Student: The target is an LprI N-terminal domain-containing protein (lysozyme inhibitor family) from Alphaproteobacteria: MRVLAAILTLLISSAAAAQECKTCSMADACTKAYFKATLEAQSATKQAIRDWKQNLDKKASAELSNRGALALQDAMETQVRSELERLKECLAKIR

The starting design is an 87-residue minibinder: DKERKEQIDRVLDRLYEDYNRFLFKIIKILIEIVFEYPDPDPDPDFDPEELEEYLERAMKKFTKQWEEFMKKLQKSFIKELREIFRR

The two are predicted to dock like this:
Amino acid sequence: MRVLAAILTLLISSAAAAQECKTCSMADACTKAYFKATLEAQSATKQAIRDWKQNLDKKASAELSNRGALALQDAMETQVRSELERLKECLAKIR
Amino acid sequence: DKERKEQIDRVLDRLYEDYNRFLFKIIKILIEIVFEYPDPDPDPDFDPEELEEYLERAMKKFTKQWEEFMKKLQKSFIKELREIFRR
């Protein structure tokens, strides 16, 4: 009796975990969409860097270059923050 | 319910922090690429094609490091979010 009850408890727990993984699958989809969007935005960032390098002012100072790097970092941070808000909204719908 | 929302918020805050720390490293690499290439000022021996090849190699290295980082980050945070939604 005790061994059979323990086996049934394990089987029931496994089945419940499998059913709970439906929400896991939805969370996976949200996360994968976030990382896909972030990787696609990287392509636009690479193009912006290529354009910047091609138009680089030969007389650019280290100060000007640092300001350009900070502006690039700020733009990337803003984009990532926007994608994180979308991820948060996606995950909240799973409730 | 409220506990789940707080757990999600903590995971996403850490995702943002890990991304920003890596972003700092990437921006530093980009700055070094710009400053450590032979000065592009009016040097008579400056070769635009050589600069383009240098930039392309640097962008390929950047792309590879970025993709590897994003794969690791995605794998880690998928696991954490699954634990939250498993209850």

Where do they meet?

Tutor: Two binder helices lie across a mostly helical site, with hydrophobic target residues such as F35, L84 and L91 and charged ones such as D28 and K88. All structures and outcomes here are computed, with nothing measured in a lab. Each round mutates the best binder so far, the reference.

Student: Is the binder improved by L15Y?

Tutor: It appears so; predicted binding rises. In the first helix, leucine packs against target Y34 and L84. Tyrosine keeps both contacts and adds a hydrogen bond to that Y34, plausibly the source of the gain. This becomes the reference.

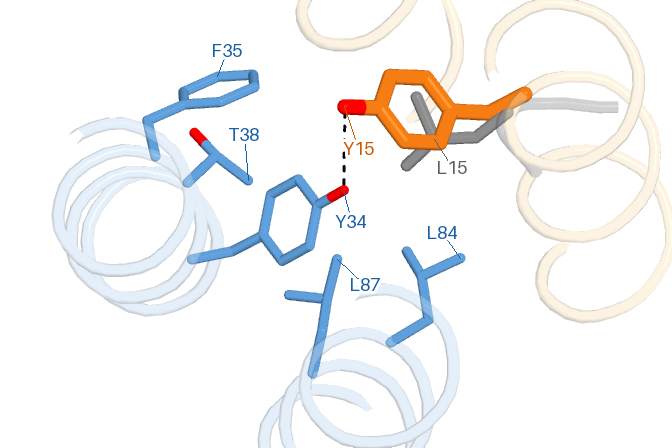
L15Y near target Y34, F35 and L84, with the old side chain gray, the new one orange and target residues blue. In every panel, a dashed line is a polar contact in that particular model; some don't hold up in repeat predictions, and the text doesn't count them.

Student: Is I26H+V34Y+L73K worth pursuing?

Tutor: Yes, it's predicted to bind better. Binder position 34 trades target W52 for L56 and S65. In the second helix, K73 gains a steady contact with target F35, perhaps through lysine's long hydrocarbon stem. Position 26 has no steady contact either way. The credit can't be divided, and all three carry forward.

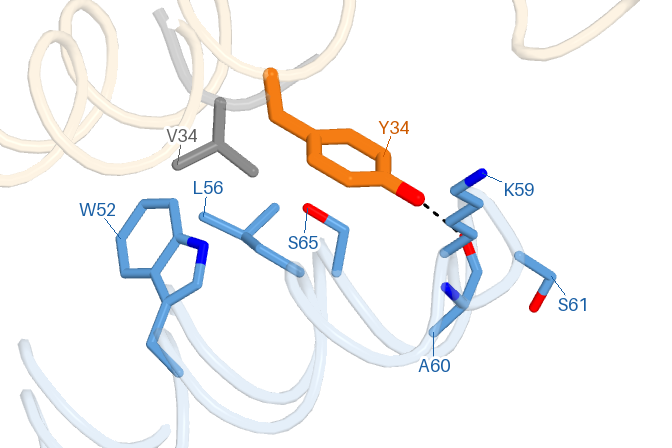
V34Y near target W52, L56 and S65.

Student: Assume Y15L is introduced. Is binding predicted to drop?

Tutor: Yes, sharply. Leucine still packs against target Y34 and L84, and reaches F35, but cannot hydrogen-bond. Binder Y19 picks up a bond to target Y34 without rescuing the result. That suggests the ring and hydroxyl matter specifically at position 15, so tyrosine stays.

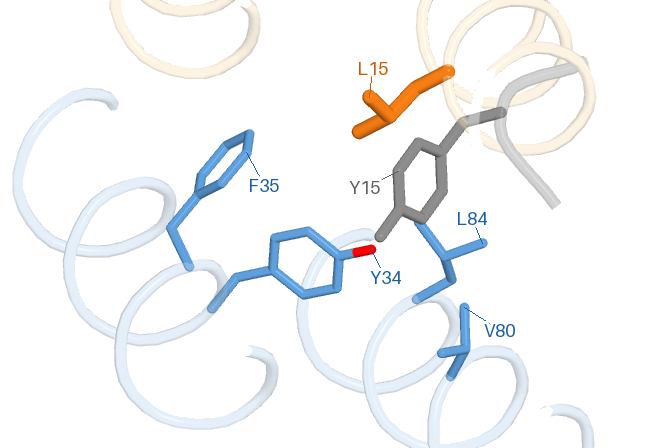
Y15L near target Y34, F35 and L84.

Student: Does I27A+Y37M+L55M+L81M improve the binder?

Tutor: It appears to; modelled binding is stronger. Alanine at 27 gives up target A69, L72 and Q73, while position 55 leaves target L56 and just grazes N66. M81 keeps leucine's contact with target L91, and loop position 37 has no steady partner. The binder shifts its seating, and the contacts don't explain the gain. This is the new reference.

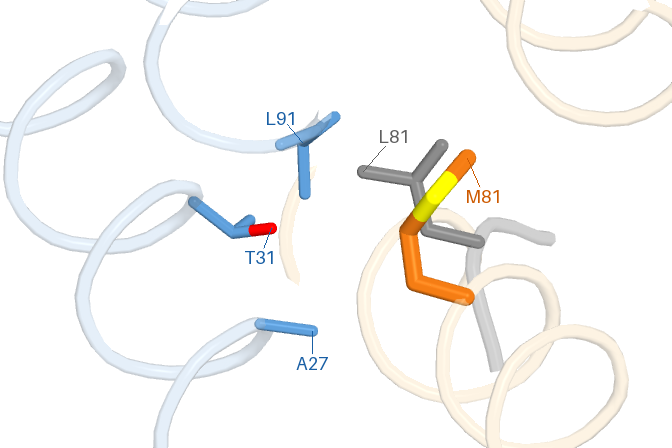
L81M near target A27, T31 and L91.

Student: Is D1S+Y19A+L23I+P42A worth pursuing?

Tutor: No, it's predicted to bind worse. Alanine at 19 hardly reaches target V80, which tyrosine covers. I23 adds target Q73 and M76 to E77, positions 1 and 42 stay off the interface, and the binder moves. Losing the ring may cost something, but that isn't isolated.

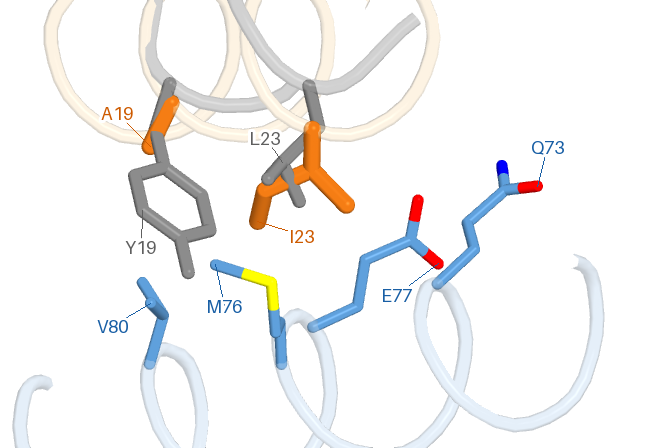
L23I+Y19A near target Q73, M76, E77 and V80, with the old binder laid onto the new pose.

Student: With Y15L+Y34M+F35V+M70F, is binding predicted to drop?

Tutor: Yes, steeply. L15 loses the hydrogen bond to target Y34. Binder M34 moves from target N66 to W52 and A69, V35 lets go of target L70, and F70 adds target L39. Since Y15L is very costly alone, it could account for much of this.

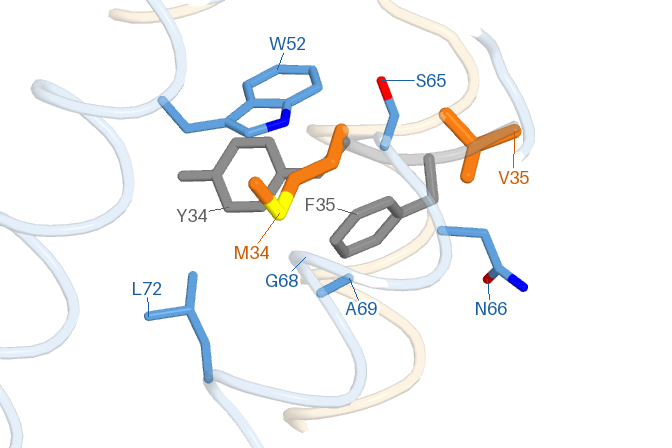
Y34M+F35V near target W52, N66 and A69, with the old binder laid onto the new pose.

Student: Is the binder improved by N20M?

Tutor: It appears not; predicted binding worsens. Asparagine has no steady partner, whereas methionine lies against target E77, and binder Y16 trades target R81 for E77 and V80. A greasy side chain may be a poor neighbor for a carboxylate, so an added contact needn't help.

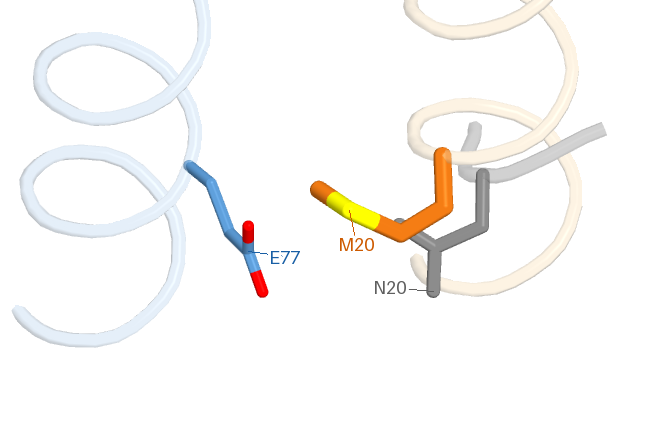
N20M near target E77.

Student: Is the D9Q variant worth pursuing?

Tutor: Not for binding, which is predicted to be about unchanged. Aspartate's salt bridge with target K88 becomes a hydrogen bond from glutamine. A neutral polar partner seems sufficient, and the reference keeps D9.

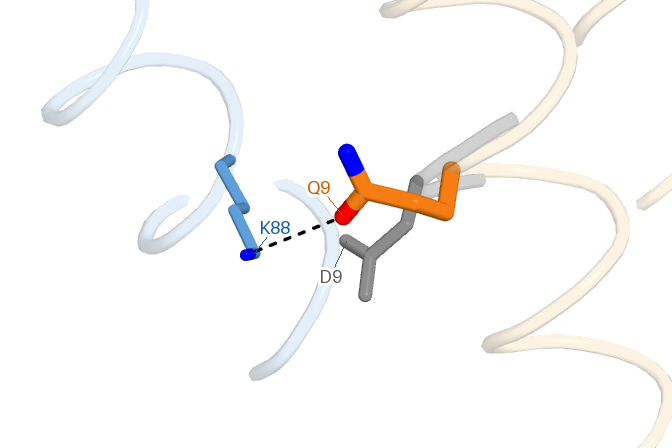
D9Q near target K88.

Student: Assume D9S+Y16F+Y19F+R87L. Is binding predicted to drop?

Tutor: Yes, it's predicted to fall. The short serine loses target K88. F16 adds target E77 and V80, F19 adds M76 and E77, and binder L87 only brushes target E20. The binder shifts, and its W66 loses target Q42. Broader packing by the rings isn't enough, though no single mutation can be blamed.

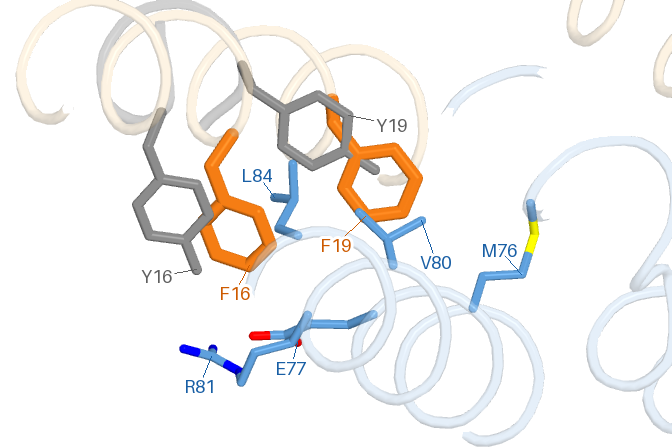
Y16F+Y19F near target M76, E77, V80, R81 and L84.

Student: Does Y15L+P38N+Q74H improve things?

Tutor: It appears not; modelled binding is far weaker. H74 rests on target F35 as glutamine does, loop residue N38 skims target A62, and the binder shifts. L15 packs against target Y34 and L84 without the hydrogen bond, the likeliest cause.

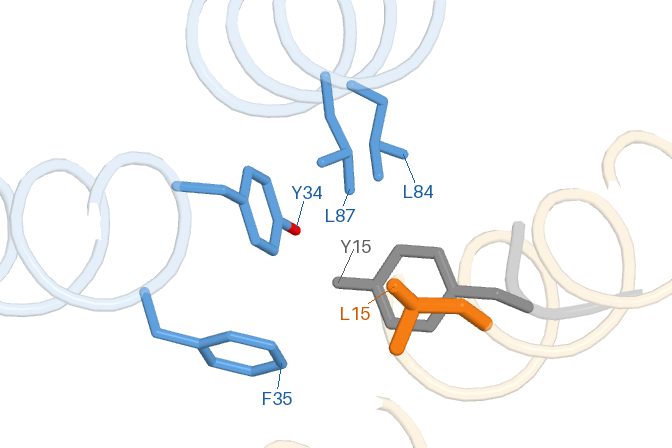
Y15L near target Y34, F35 and L84.

Student: Is Y15L+I33V+Q74E+R86S worth pursuing?

Tutor: No, it's expected to bind worse. L15 gives up both the hydrogen bond to target Y34 and the packing on L84. E74 stays on target F35, V33 loses a faint touch with target N66, and position 86 remains marginal.

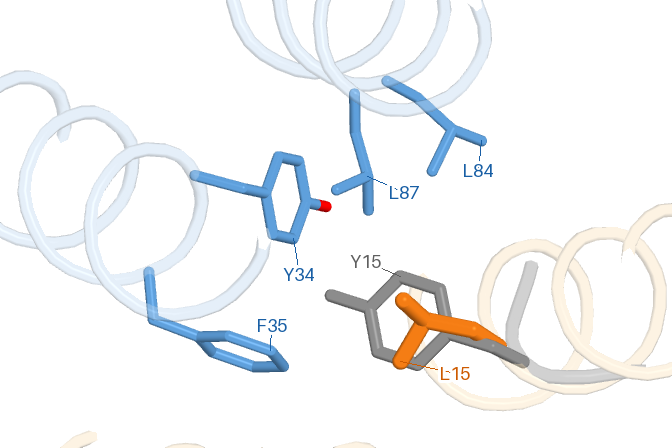
Y15L near target Y34, F35, L84 and L87.

Student: And with Y15L+F35A+Q74E, is binding predicted to drop?

Tutor: Yes, the prediction is lower. L15 retains only target F35, binder A35 loses target L70, and E74 still meets target F35. Both variants pairing Q74E with Y15L suffer less than other Y15L variants, but without Q74E alone, any compensation is a guess.

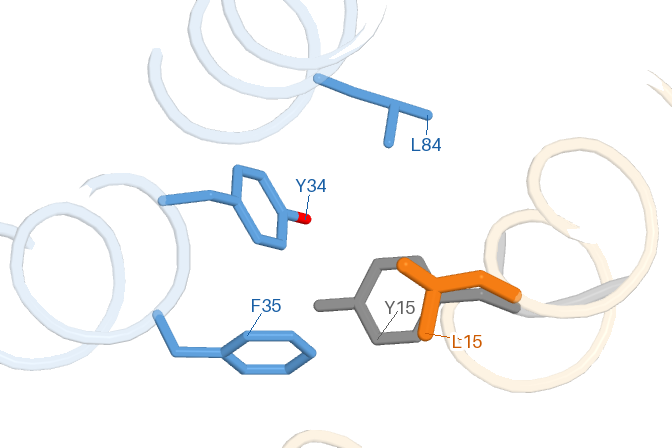
Y15L near target Y34, F35 and L84.

Student: Is the binder improved by Q74F?

Tutor: It appears not; predicted binding hardly changes. Glutamine touches target F35, and phenylalanine reaches L11, T31 and K32 as well. The position seems to tolerate a ring without rewarding the extra packing, so Q74 stays.

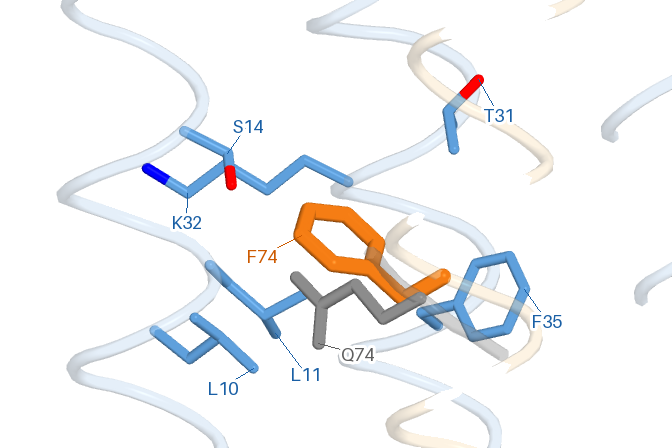
Q74F near target L11, T31, K32 and F35.

Student: Is Y16L+E52K+F77Y+F85W worth pursuing?

Tutor: No, it's predicted to bind far worse, and the binder can't be placed reliably, so its new contacts are unknown. In the reference, Y16 lies on target R81 and L84, and E52 grazes target K53. F77 sits against target T31, F35 and L87, and F85 against T23, A27, L91 and I94. A hydroxyl or larger ring might crowd those spots, and K52 might repel target K53, but neither idea is tested alone.

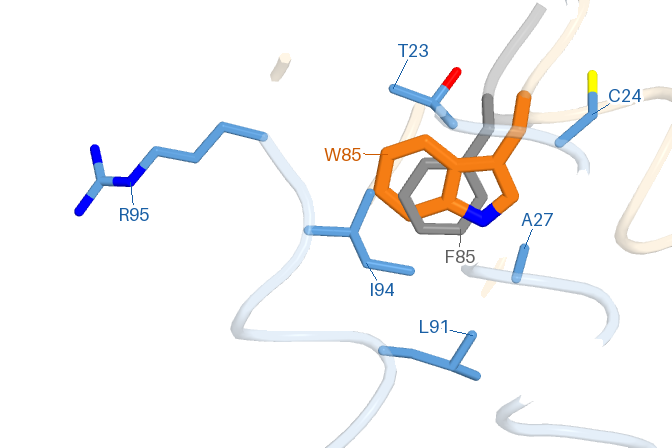
F85W near target T23, A27, L91 and I94.

Student: Assume I8V+D9Q+Y34M+R86S. Is binding predicted to drop?

Tutor: No, it's predicted to stay about level. V8 keeps target L91, Q9 hydrogen-bonds to target K88, and position 86 stays marginal. Binder M34 loses tyrosine's backbone hydrogen bond to target N66 but packs against N66 and L70. The swaps seem tolerated together, and the reference stands.

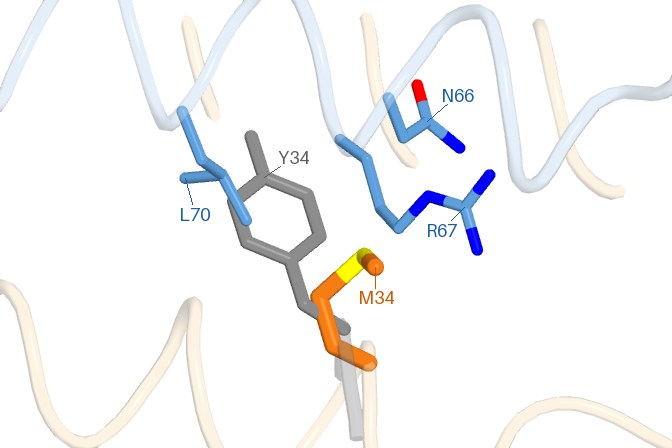
Y34M near target N66, R67 and L70, with the old binder laid onto the new pose.

Student: Does I31F+I33M+Y34H improve the binder?

Tutor: Apparently not; predicted binding is much the same. Position 31 loses a light touch on target L70, M33 settles against target N66 and A69, and H34 moves from N66 to L70. This end of the first helix seems to accept several arrangements.

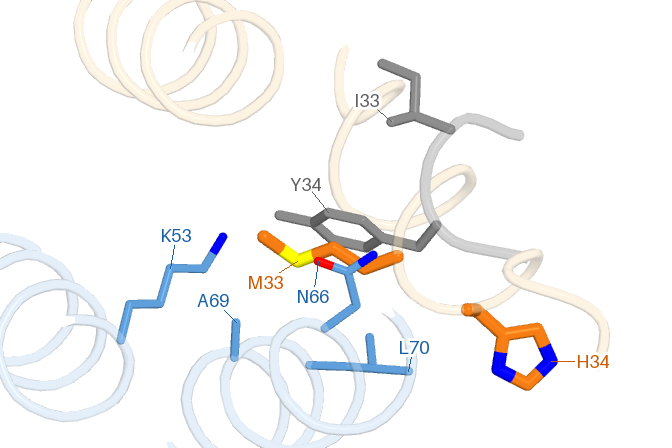
Y34H+I33M near target N66, A69 and L70, with the old binder laid onto the new pose.

Student: Is Y16D worth pursuing?

Tutor: Not for binding; the prediction is about unchanged. Aspartate keeps target L84 but loses R81, and binder D9's salt bridge with target K88 goes too. Neither that bridge nor a ring at 16 seems essential.

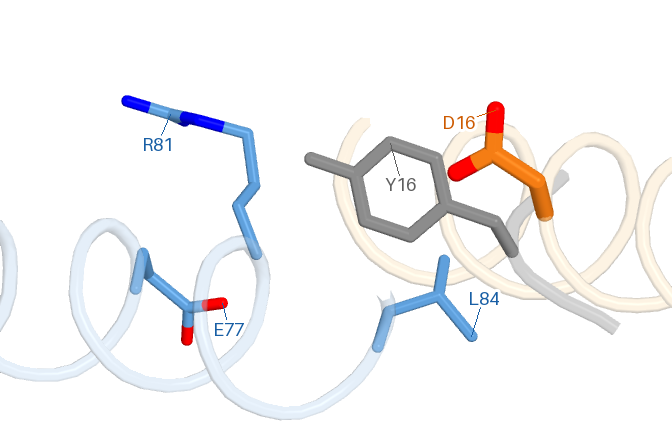
Y16D near target E77, R81 and L84.

Student: Which design comes out best?

Tutor: The reference from round four, carrying L15Y+I26H+I27A+V34Y+Y37M+L55M+L73K+L81M. It has a confidently modelled interface and is predicted to bind far better than the start: DKERKEQIDRVLDRYYEDYNRFLFKHAKILIEIYFEMPDPDPDPDFDPEELEEYMERAMKKFTKQWEEFMKKKQKSFIKEMREIFRR

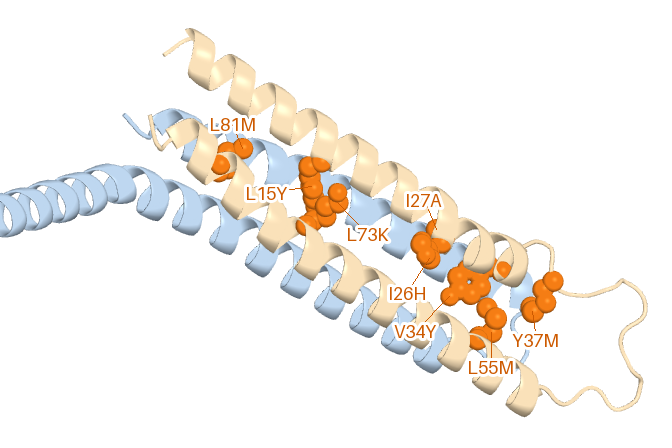
The final complex, with the target pale blue, the binder pale orange and side chains that differ from the start as orange spheres.

Student: So what does this target want from a binder?

Tutor: Most clearly, the predictions favor tyrosine at binder position 15, hydrogen-bonding to target Y34 and packing against F35 and L84. Every variant returning it to leucine fares worse.

Around it, the favored design is largely hydrophobic. Binder W66 covers target T38, L39, Q42 and M76; M70 and F77 meet target F35; I8, M81 and F85 gather around target L91; and Y19 covers target V80. Binder R82 adds a salt bridge to target D28. These roles rest on modelled contacts, without single mutations to confirm them.

There is more freedom elsewhere on the binder. Position 9 accepts aspartate or glutamine, 16 tyrosine or aspartate, and 74 glutamine or phenylalanine. Position 34 takes tyrosine or, alongside other mutations, methionine or histidine.

The predictions argue against leucine at 15 and methionine at 20, and for caution with sets of mutations that shrink Y19 or enlarge F77 and F85. Extra packing alone is no assurance of better predicted binding.